The target was a bacterial translation elongation factor EFTu/EF1A C-terminal domain-containing protein.

Target sequence: MSHFHRPPDVEALVEFLPTSEGGKERSVRSGYRPNHLVAQNLLTSGHHEYLDKESVAPGESAKAQIWFLSPEQYPGCMWEGRVVRVQEGSRLVGHATITKVLNALLEKI

Starting nanobody (VHH), numbered sequentially: EVQLVESGGGLVQPGGSLRLSCAASGRISRVLFMGWYRQAPGKGRELVAGIGGLRGLTGYADSVKGRFTISRDNAKNTLYLQMNSLRPEDTAVYYCAFTGESPDPSSVEYDTYWGQGTLVTVSS

Folding the sequences together gives this model.
Amino acid sequence: MSHFHRPPDVEALVEFLPTSEGGKERSVRSGYRPNHLVAQNLLTSGHHEYLDKESVAPGESAKAQIWFLSPEQYPGCMWEGRVVRVQEGSRLVGHATITKVLNALLEKI
Amino acid sequence: EVQLVESGGGLVQPGGSLRLSCAASGRISRVLFMGWYRQAPGKGRELVAGIGGLRGLTGYADSVKGRFTISRDNAKNTLYLQMNSLRPEDTAVYYCAFTGESPDPSSVEYDTYWGQGTLVTVSS
Repeated sequence: MSHFHRPPDVEALVEFLPTSEGGKERSVRSGYRPNHLVAQNLLTSGHHEYLDKESVAPGESAKAQIWFLSPEQYPGCMWEGRVVRVQEGSRLVGHATITKVLNALLEKI
Repeated sequence: EVQLVESGGGLVQPGGSLRLSCAASGRISRVLFMGWYRQAPGKGRELVAGIGGLRGLTGYADSVKGRFTISRDNAKNTLYLQMNSLRPEDTAVYYCAFTGESPDPSSVEYDTYWGQGTLVTVSS
């Protein structure tokens, strides 16, 4: 499945925890595909494309477009200003704050 | 316990400027996001500008980009919105909101605290 055959699901401000606070130890680039806690006990992967940086270090932030794996499985879960946990497995590595909901299926009414 | 108090709204002519302030009192654990929202008559509430709690990265709605500037003063726990080149379509009730980390680690919705709103009217 290619994420580039469709528009992104959301735009977000992504903030990564510093390594000293339990965040990642290495920087990430566009193509990073962490998990997002989108609903109770529902982690889903999402592909990040960073709009304002080539590389995002622990403790840094970037603007991102995100394509979720199976948005039809969790409709109506996104709204402007929602803070979503960004995880690797059960490990919190950052937060994505939704600034635009581009896939209408995800928009909370 | 947490209270947000907006100020700075009013009546202004097109092309004018206003500066909104949002003073926070009380304790919020970790502030993850701060935003200004607006609700025009007959429309839903929309995010106008936001600033991230960790590094202060800002984001703006396309309709206000280049005209509005969000900022914060950490020493005063105050969020600002500088609004320049105001247009009649900017007329709305403006709300500030802070989102803090939930004390419940299983929560998927963090607590958001809202102000009562301040009216901005842009009219000749």

All structures and binding outcomes here were computed, and none was measured in an experiment.

## Trial 1: L54R

L54R, in the binder's CDR2, was predicted to be neutral. The arginine kept the leucine's packing and backbone hydrogen bond with target E15 and added a salt bridge to target E21. Meanwhile, binder R55 lost its contact with target G59. The new charge pair brought no net gain, so the starting design remained the running best.

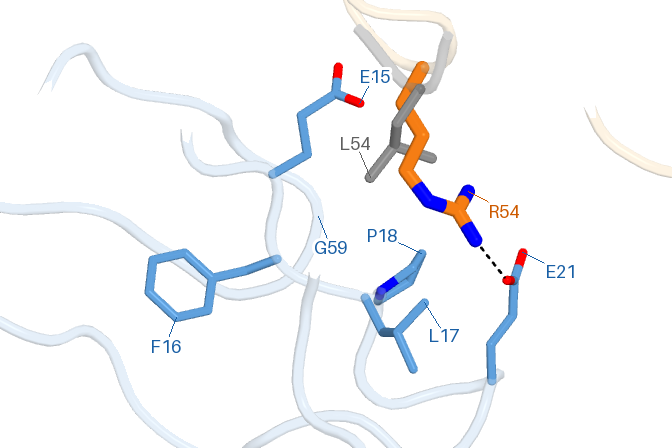
L54R near target E15, P18 and E21, with the old side chain in gray, the new one in orange and target residues in blue. Here and below, any dashes link polar atoms that lie close in one sampled model; only those that persist from model to model count as bonds in the text.

## Trial 2: S107A

Predicted affinity increased with S107A, in CDR3. The serine had made no lasting contact, and the alanine only grazed target L37 and R85, while binder R55 again lost target G59. These contacts did little to explain the gain, though shedding a hydroxyl with no target partner may have helped. The edit entered the running best.

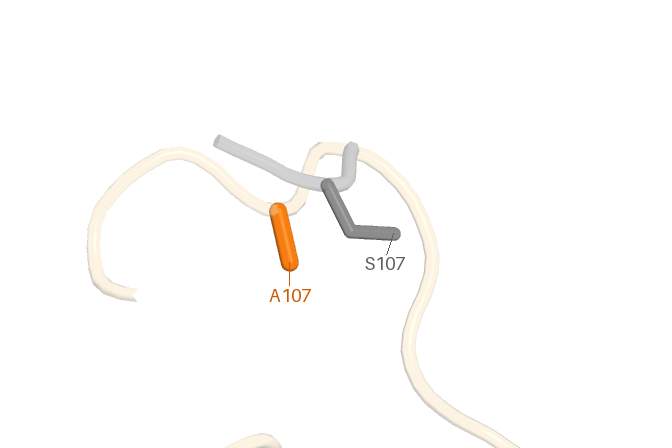
S107A, with no target residue close enough to be drawn.

## Trial 3: Y110R

Y110R, in CDR3, was expected to reduce affinity sharply. The tyrosine had rested against target V83, R85 and H95 and hydrogen-bonded to the latter two. With arginine, the complex could not be modelled reliably. Losing the ring and placing a positive charge beside target R85 were both plausible causes, and Y110 stayed.

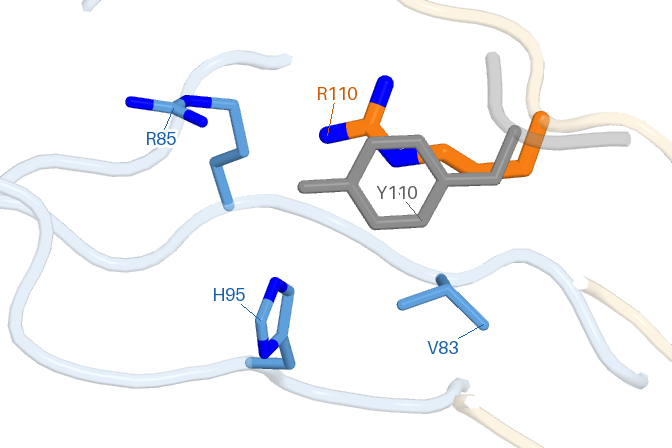
Y110R beside target V83, R85 and H95.

## Trial 4: T99S+Y110N

The CDR3 pair T99S+Y110N badly underperformed in silico and was discarded. Serine gave up the threonine's contact with target V83, and asparagine lost the tyrosine's contacts, merely brushing target Y32 in a shifted pose. The binder's R30 salt bridge to target E21 disappeared, as did the backbone hydrogen bonds from G53 and L54 to target E15. Neither edit could be blamed alone, although both replacements of Y110 had now removed its ring and accompanied large losses.

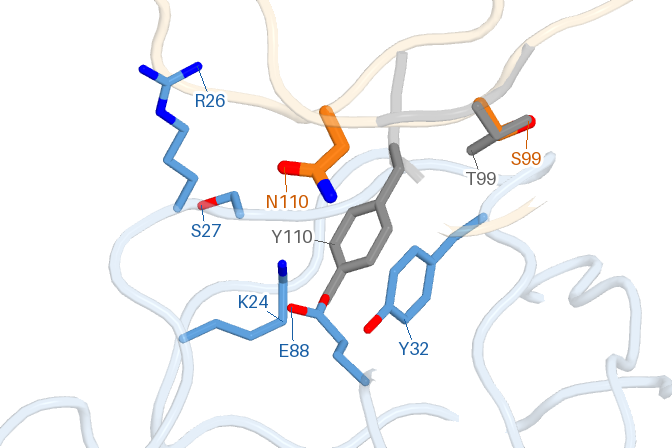
T99S+Y110N near target K24, R26, S27, Y32 and E88, with the old binder laid onto the new pose.

## Trial 5: P105W

P105W, in CDR3, was predicted to be strongly deleterious. The proline's backbone had hydrogen-bonded to target R85, whereas tryptophan found no stable partner. Binder R55 regained target G59, without making up the loss. Proline restricts backbone motion and may have held the loop in shape for that bond, so it was retained.

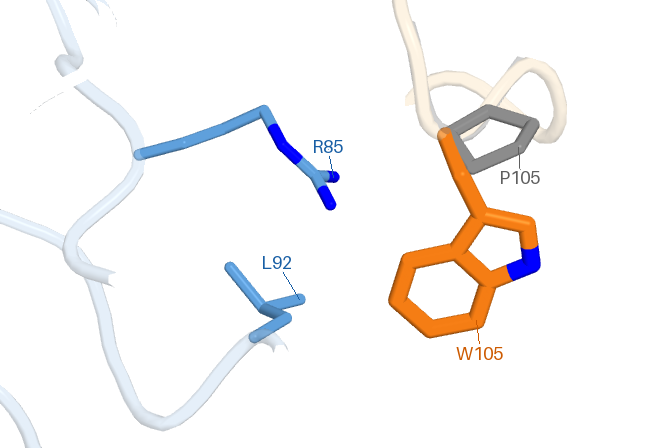
P105W near target R85 and L92.

## Trial 6: R30Y

Predicted affinity decreased steeply with R30Y, in CDR1, and the edit was dropped. The arginine had formed a salt bridge with target E21, which an uncharged tyrosine could not reproduce. No trustworthy pose emerged, suggesting that the charge pair helped to position the binder.

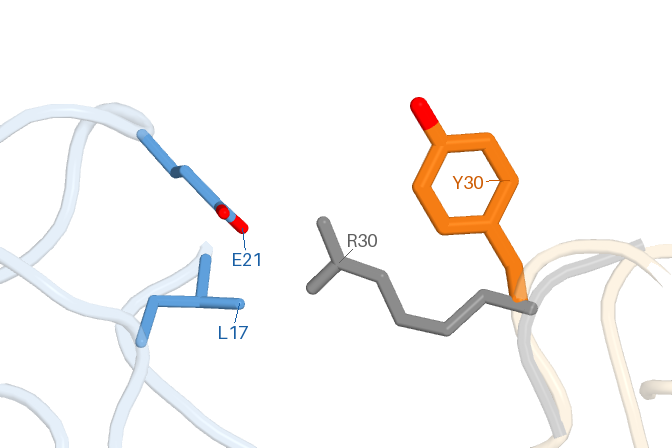
R30Y near target L17 and E21.

## Trial 7: R30H

R30H was also expected to reduce affinity greatly. Histidine, shorter than arginine and mostly uncharged at neutral pH, lost the bridge to target E21 and made no consistent contact. The binder moved, with G53 losing its backbone hydrogen bond to target E15 and R55 leaving target E60 and S61. A weakly basic ring was apparently no substitute, and R30 stayed.

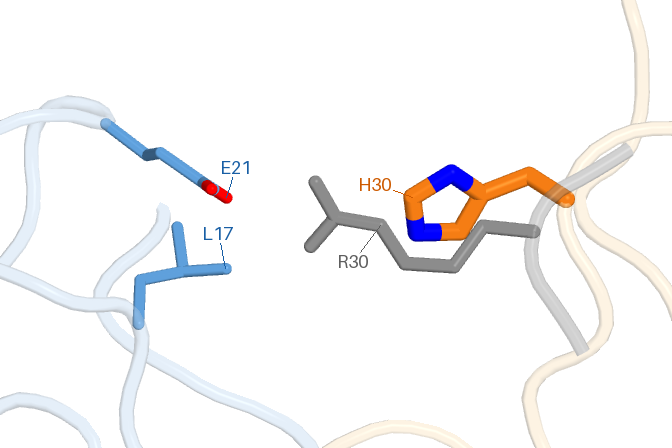
R30H near target L17 and E21.

## Trial 8: R30G+E101Q

R30G+E101Q, spanning CDR1 and CDR3, underperformed the running best by a wide margin in silico and was not kept. Glycine removed the bridge to target E21, and glutamine lost the glutamate's faint contact with target L92 and H95. Binder R55 picked up target G59. The edits were not tested separately, but the result matched the other losses of R30.

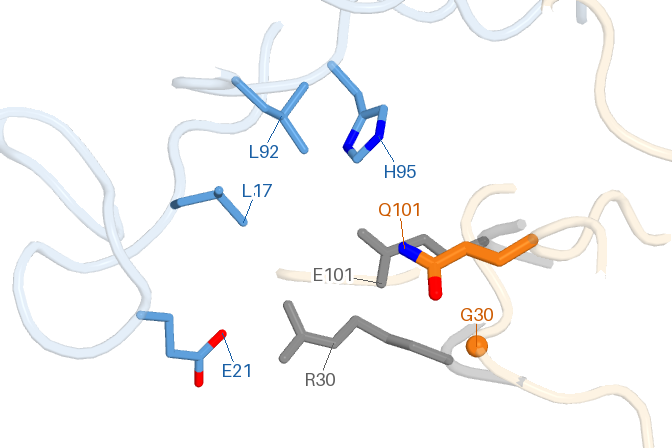
R30G+E101Q with target L17, E21, L92 and H95.

## Trial 9: G53S

G53S, in CDR2, was predicted to be deleterious. The glycine's backbone hydrogen bond to target E15 gave way to a glancing contact. Binder R55 also lost target E60 and S61, and P105 lost its bond to target R85. Glycine permits backbone angles that serine disfavors, and the loop may have needed that freedom. G53 was kept.

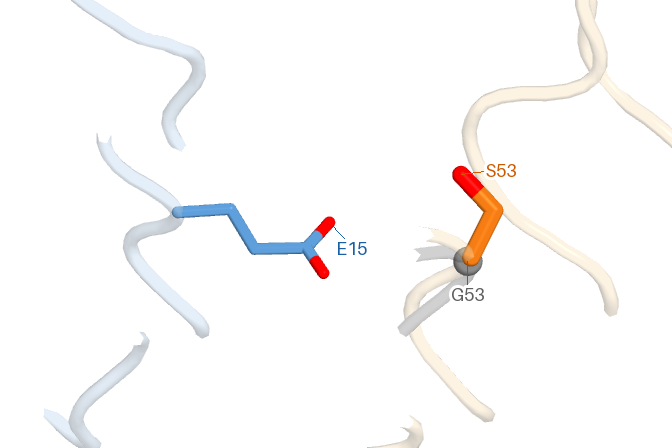
G53S beside target E15.

## Trial 10: R55H+T99I

Predicted affinity decreased with R55H+T99I, in CDR2 and CDR3. Histidine preserved the arginine's contacts with target E15, E60 and S61, and added hydrogen bonds to target S61 and the G59 backbone. Isoleucine, like threonine, lay against target V83. Binder G53 lost its bond to target E15, but the contacts neither clearly explained the decline nor singled out one edit. Both were discarded.

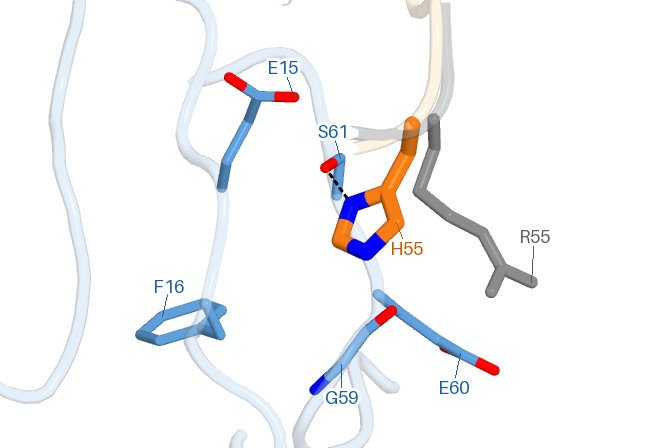
R55H among target E15, F16, G59, E60 and S61.

## Trial 11: T99L

T99L was predicted to be highly deleterious. Threonine had sat against target V83, but the leucine variant gave no dependable pose. Threonine and isoleucine both branch next to the backbone, and both had kept that contact, whereas serine had not. Shape therefore may have mattered more than hydrophobicity, though only leucine was tested alone. T99 remained.

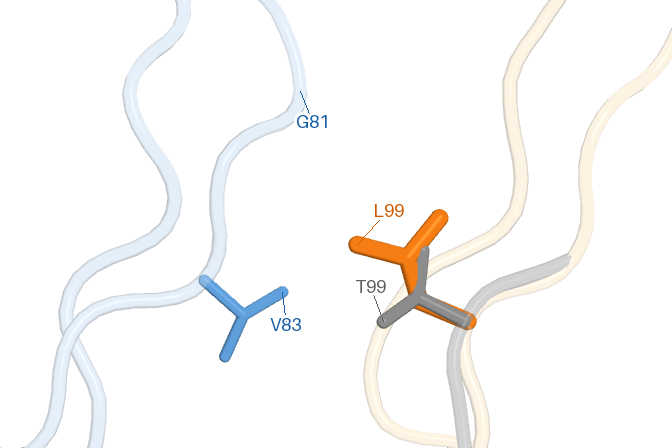
T99L near target G81 and V83, with the variant laid onto the earlier design's pose.

## Trial 12: G52L

G52L, in CDR2, was expected to enhance affinity. Glycine had scarcely reached target L13 and E15, while leucine nestled against both, and binder R55 gained side-chain contact with E15. In exchange, binder L32 lost target V83, and G53 and L54 lost their backbone hydrogen bonds to target E15. Filling the space beside the target's leucine probably outweighed those losses. L52 joined A107 in the running best.

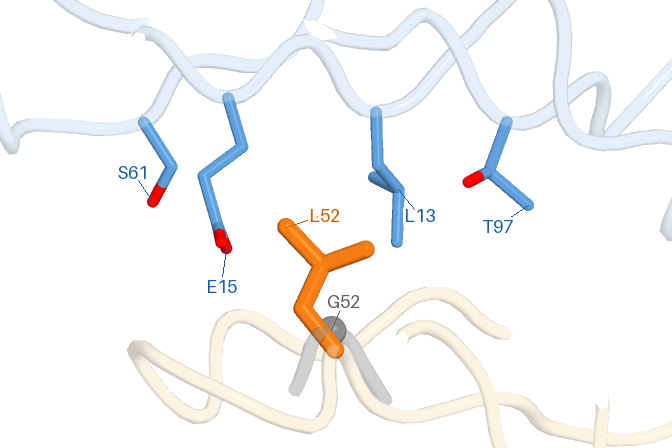
G52L with target L13, E15, S61 and T97.

## Trial 13: E101R

Predicted affinity fell sharply with E101R, in CDR3, which was not carried forward. The glutamate had only skimmed target L92 and H95, yet arginine left the binder without a credible pose. Such light contacts did not explain so large a loss. The reversed charge or longer side chain may have disturbed the loop.

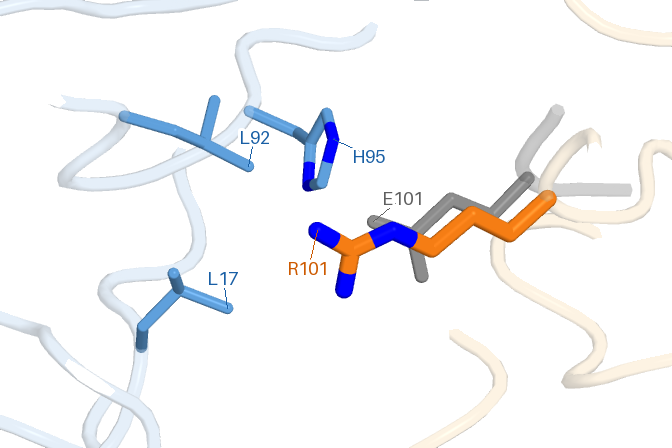
E101R near target L17, L92 and H95.

## Trial 14: L57A

L57A, in CDR2, underperformed in silico. Leucine had covered target L13, S61, A62 and K63, while alanine kept only a slight touch on S61. Binder T58 lost its backbone hydrogen bond to target K63, and R55 traded packing against target E15 for a backbone bond. New contacts from binder L32 to target V83 and from L54 to target P18 did not compensate. The leucine's nonpolar bulk seemed to be needed, and it stayed.

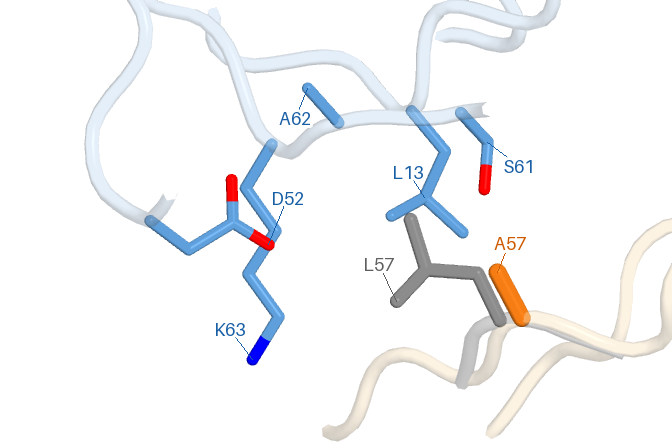
L57A with target L13, D52, S61, A62 and K63.

## Trial 15: P105W+A107M

P105W+A107M was expected to reduce affinity markedly. Tryptophan replaced the proline's bond to target R85 with a marginal contact. Methionine reached well beyond alanine, lying against target L37, N41 and L43 and forming a backbone hydrogen bond with N41.

The pose shifted, bringing binder L32 and F33 onto target V83 and L52 onto target T97. Binder L47 lost target T99, and L54 and R55 lost their packing with target E15. Since P105W had already done poorly alone, the methionine's own effect remained unclear. Neither edit was kept.

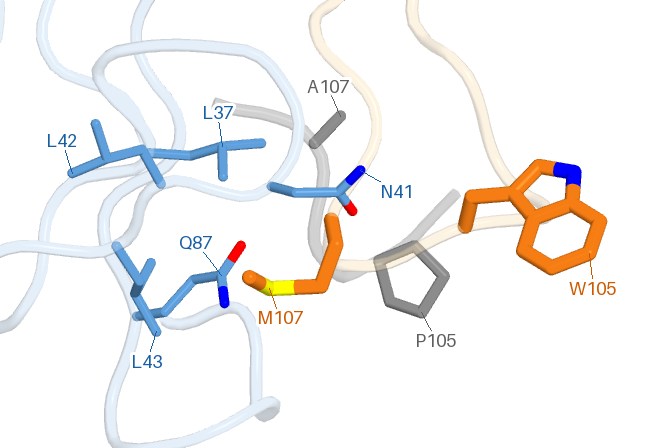
P105W+A107M near target L37, N41, L42, L43 and Q87, with the old binder laid onto the new pose.

## Trial 16: L54R+R55S

L54R+R55S was predicted to be beneficial. R54 kept the leucine's contact with target E15, reached target P18 and formed a salt bridge with target E21. S55 gave up the arginine's packing against target E15 and G59 and its bond to the G59 backbone. Instead, it hydrogen-bonded to target S61 and, through both backbone and side chain, to E15.

L54R alone had been neutral, but before L52 was present, and R55S was never tested alone. Moving the positive charge toward E21 while placing a small hydroxyl beside E15 may have worked as a combination. Both edits were adopted.

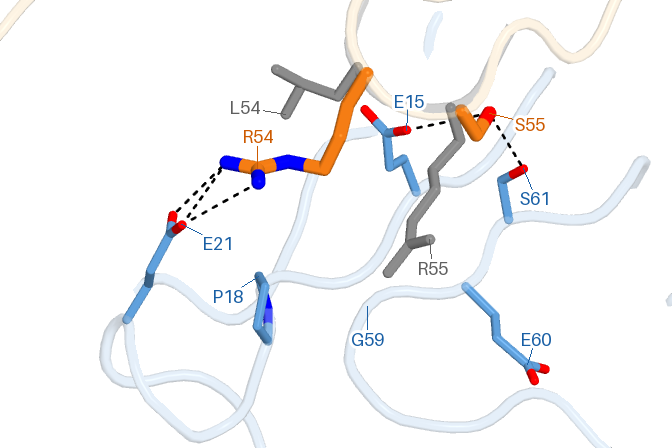
L54R+R55S with target E15, P18, E21, G59, E60 and S61.

## The resulting design

The best design overall carried G52L+L54R+R55S+S107A. It far outperformed the starting nanobody in silico, and its interface was modelled with confidence.

Final sequence: EVQLVESGGGLVQPGGSLRLSCAASGRISRVLFMGWYRQAPGKGRELVAGILGRSGLTGYADSVKGRFTISRDNAKNTLYLQMNSLRPEDTAVYYCAFTGESPDPSAVEYDTYWGQGTLVTVSS

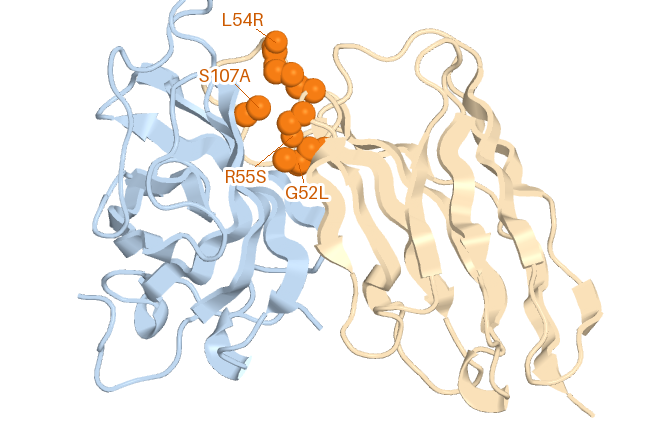
The whole final complex, with the target in pale blue, the binder in pale orange and side chains that differ from the start as orange spheres.

## What the predictions favored

At target E21, the predictions favored arginine at binder position 30, with R54 as a further partner in the final design. Around target L13, they favored leucines at binder positions 52 and 57. Near target E15 and S61, they favored glycine at 53 and a small hydrogen-bonding serine at 55, the latter tested only alongside R54.

The target's V83, R85 and H95 patch was best served by the ring and hydroxyl of binder Y110, the compact, branched T99 and the backbone of P105. Alanine was preferred to serine at binder position 107, and E101 was best left alone despite its sparse contacts.

Several untested contacts completed the interface. Binder L32 met target H95, F33 met G81 and T97, V108 met L37, A39, Q40 and R82, and E109 met W79. In the binder's framework, L47 lay against target E80 and T99, and D62 paired with target K100, although binder K65 placed a like charge close to that lysine.

The predictions argued against replacing binder R30 or Y110, shrinking L57, or adding a side chain at 53. They also disfavored leucine at 99, arginine at 101 and tryptophan at 105. Added bulk paid off in the modelled space beside target L13, but new contacts did not rescue variants whose pose had shifted.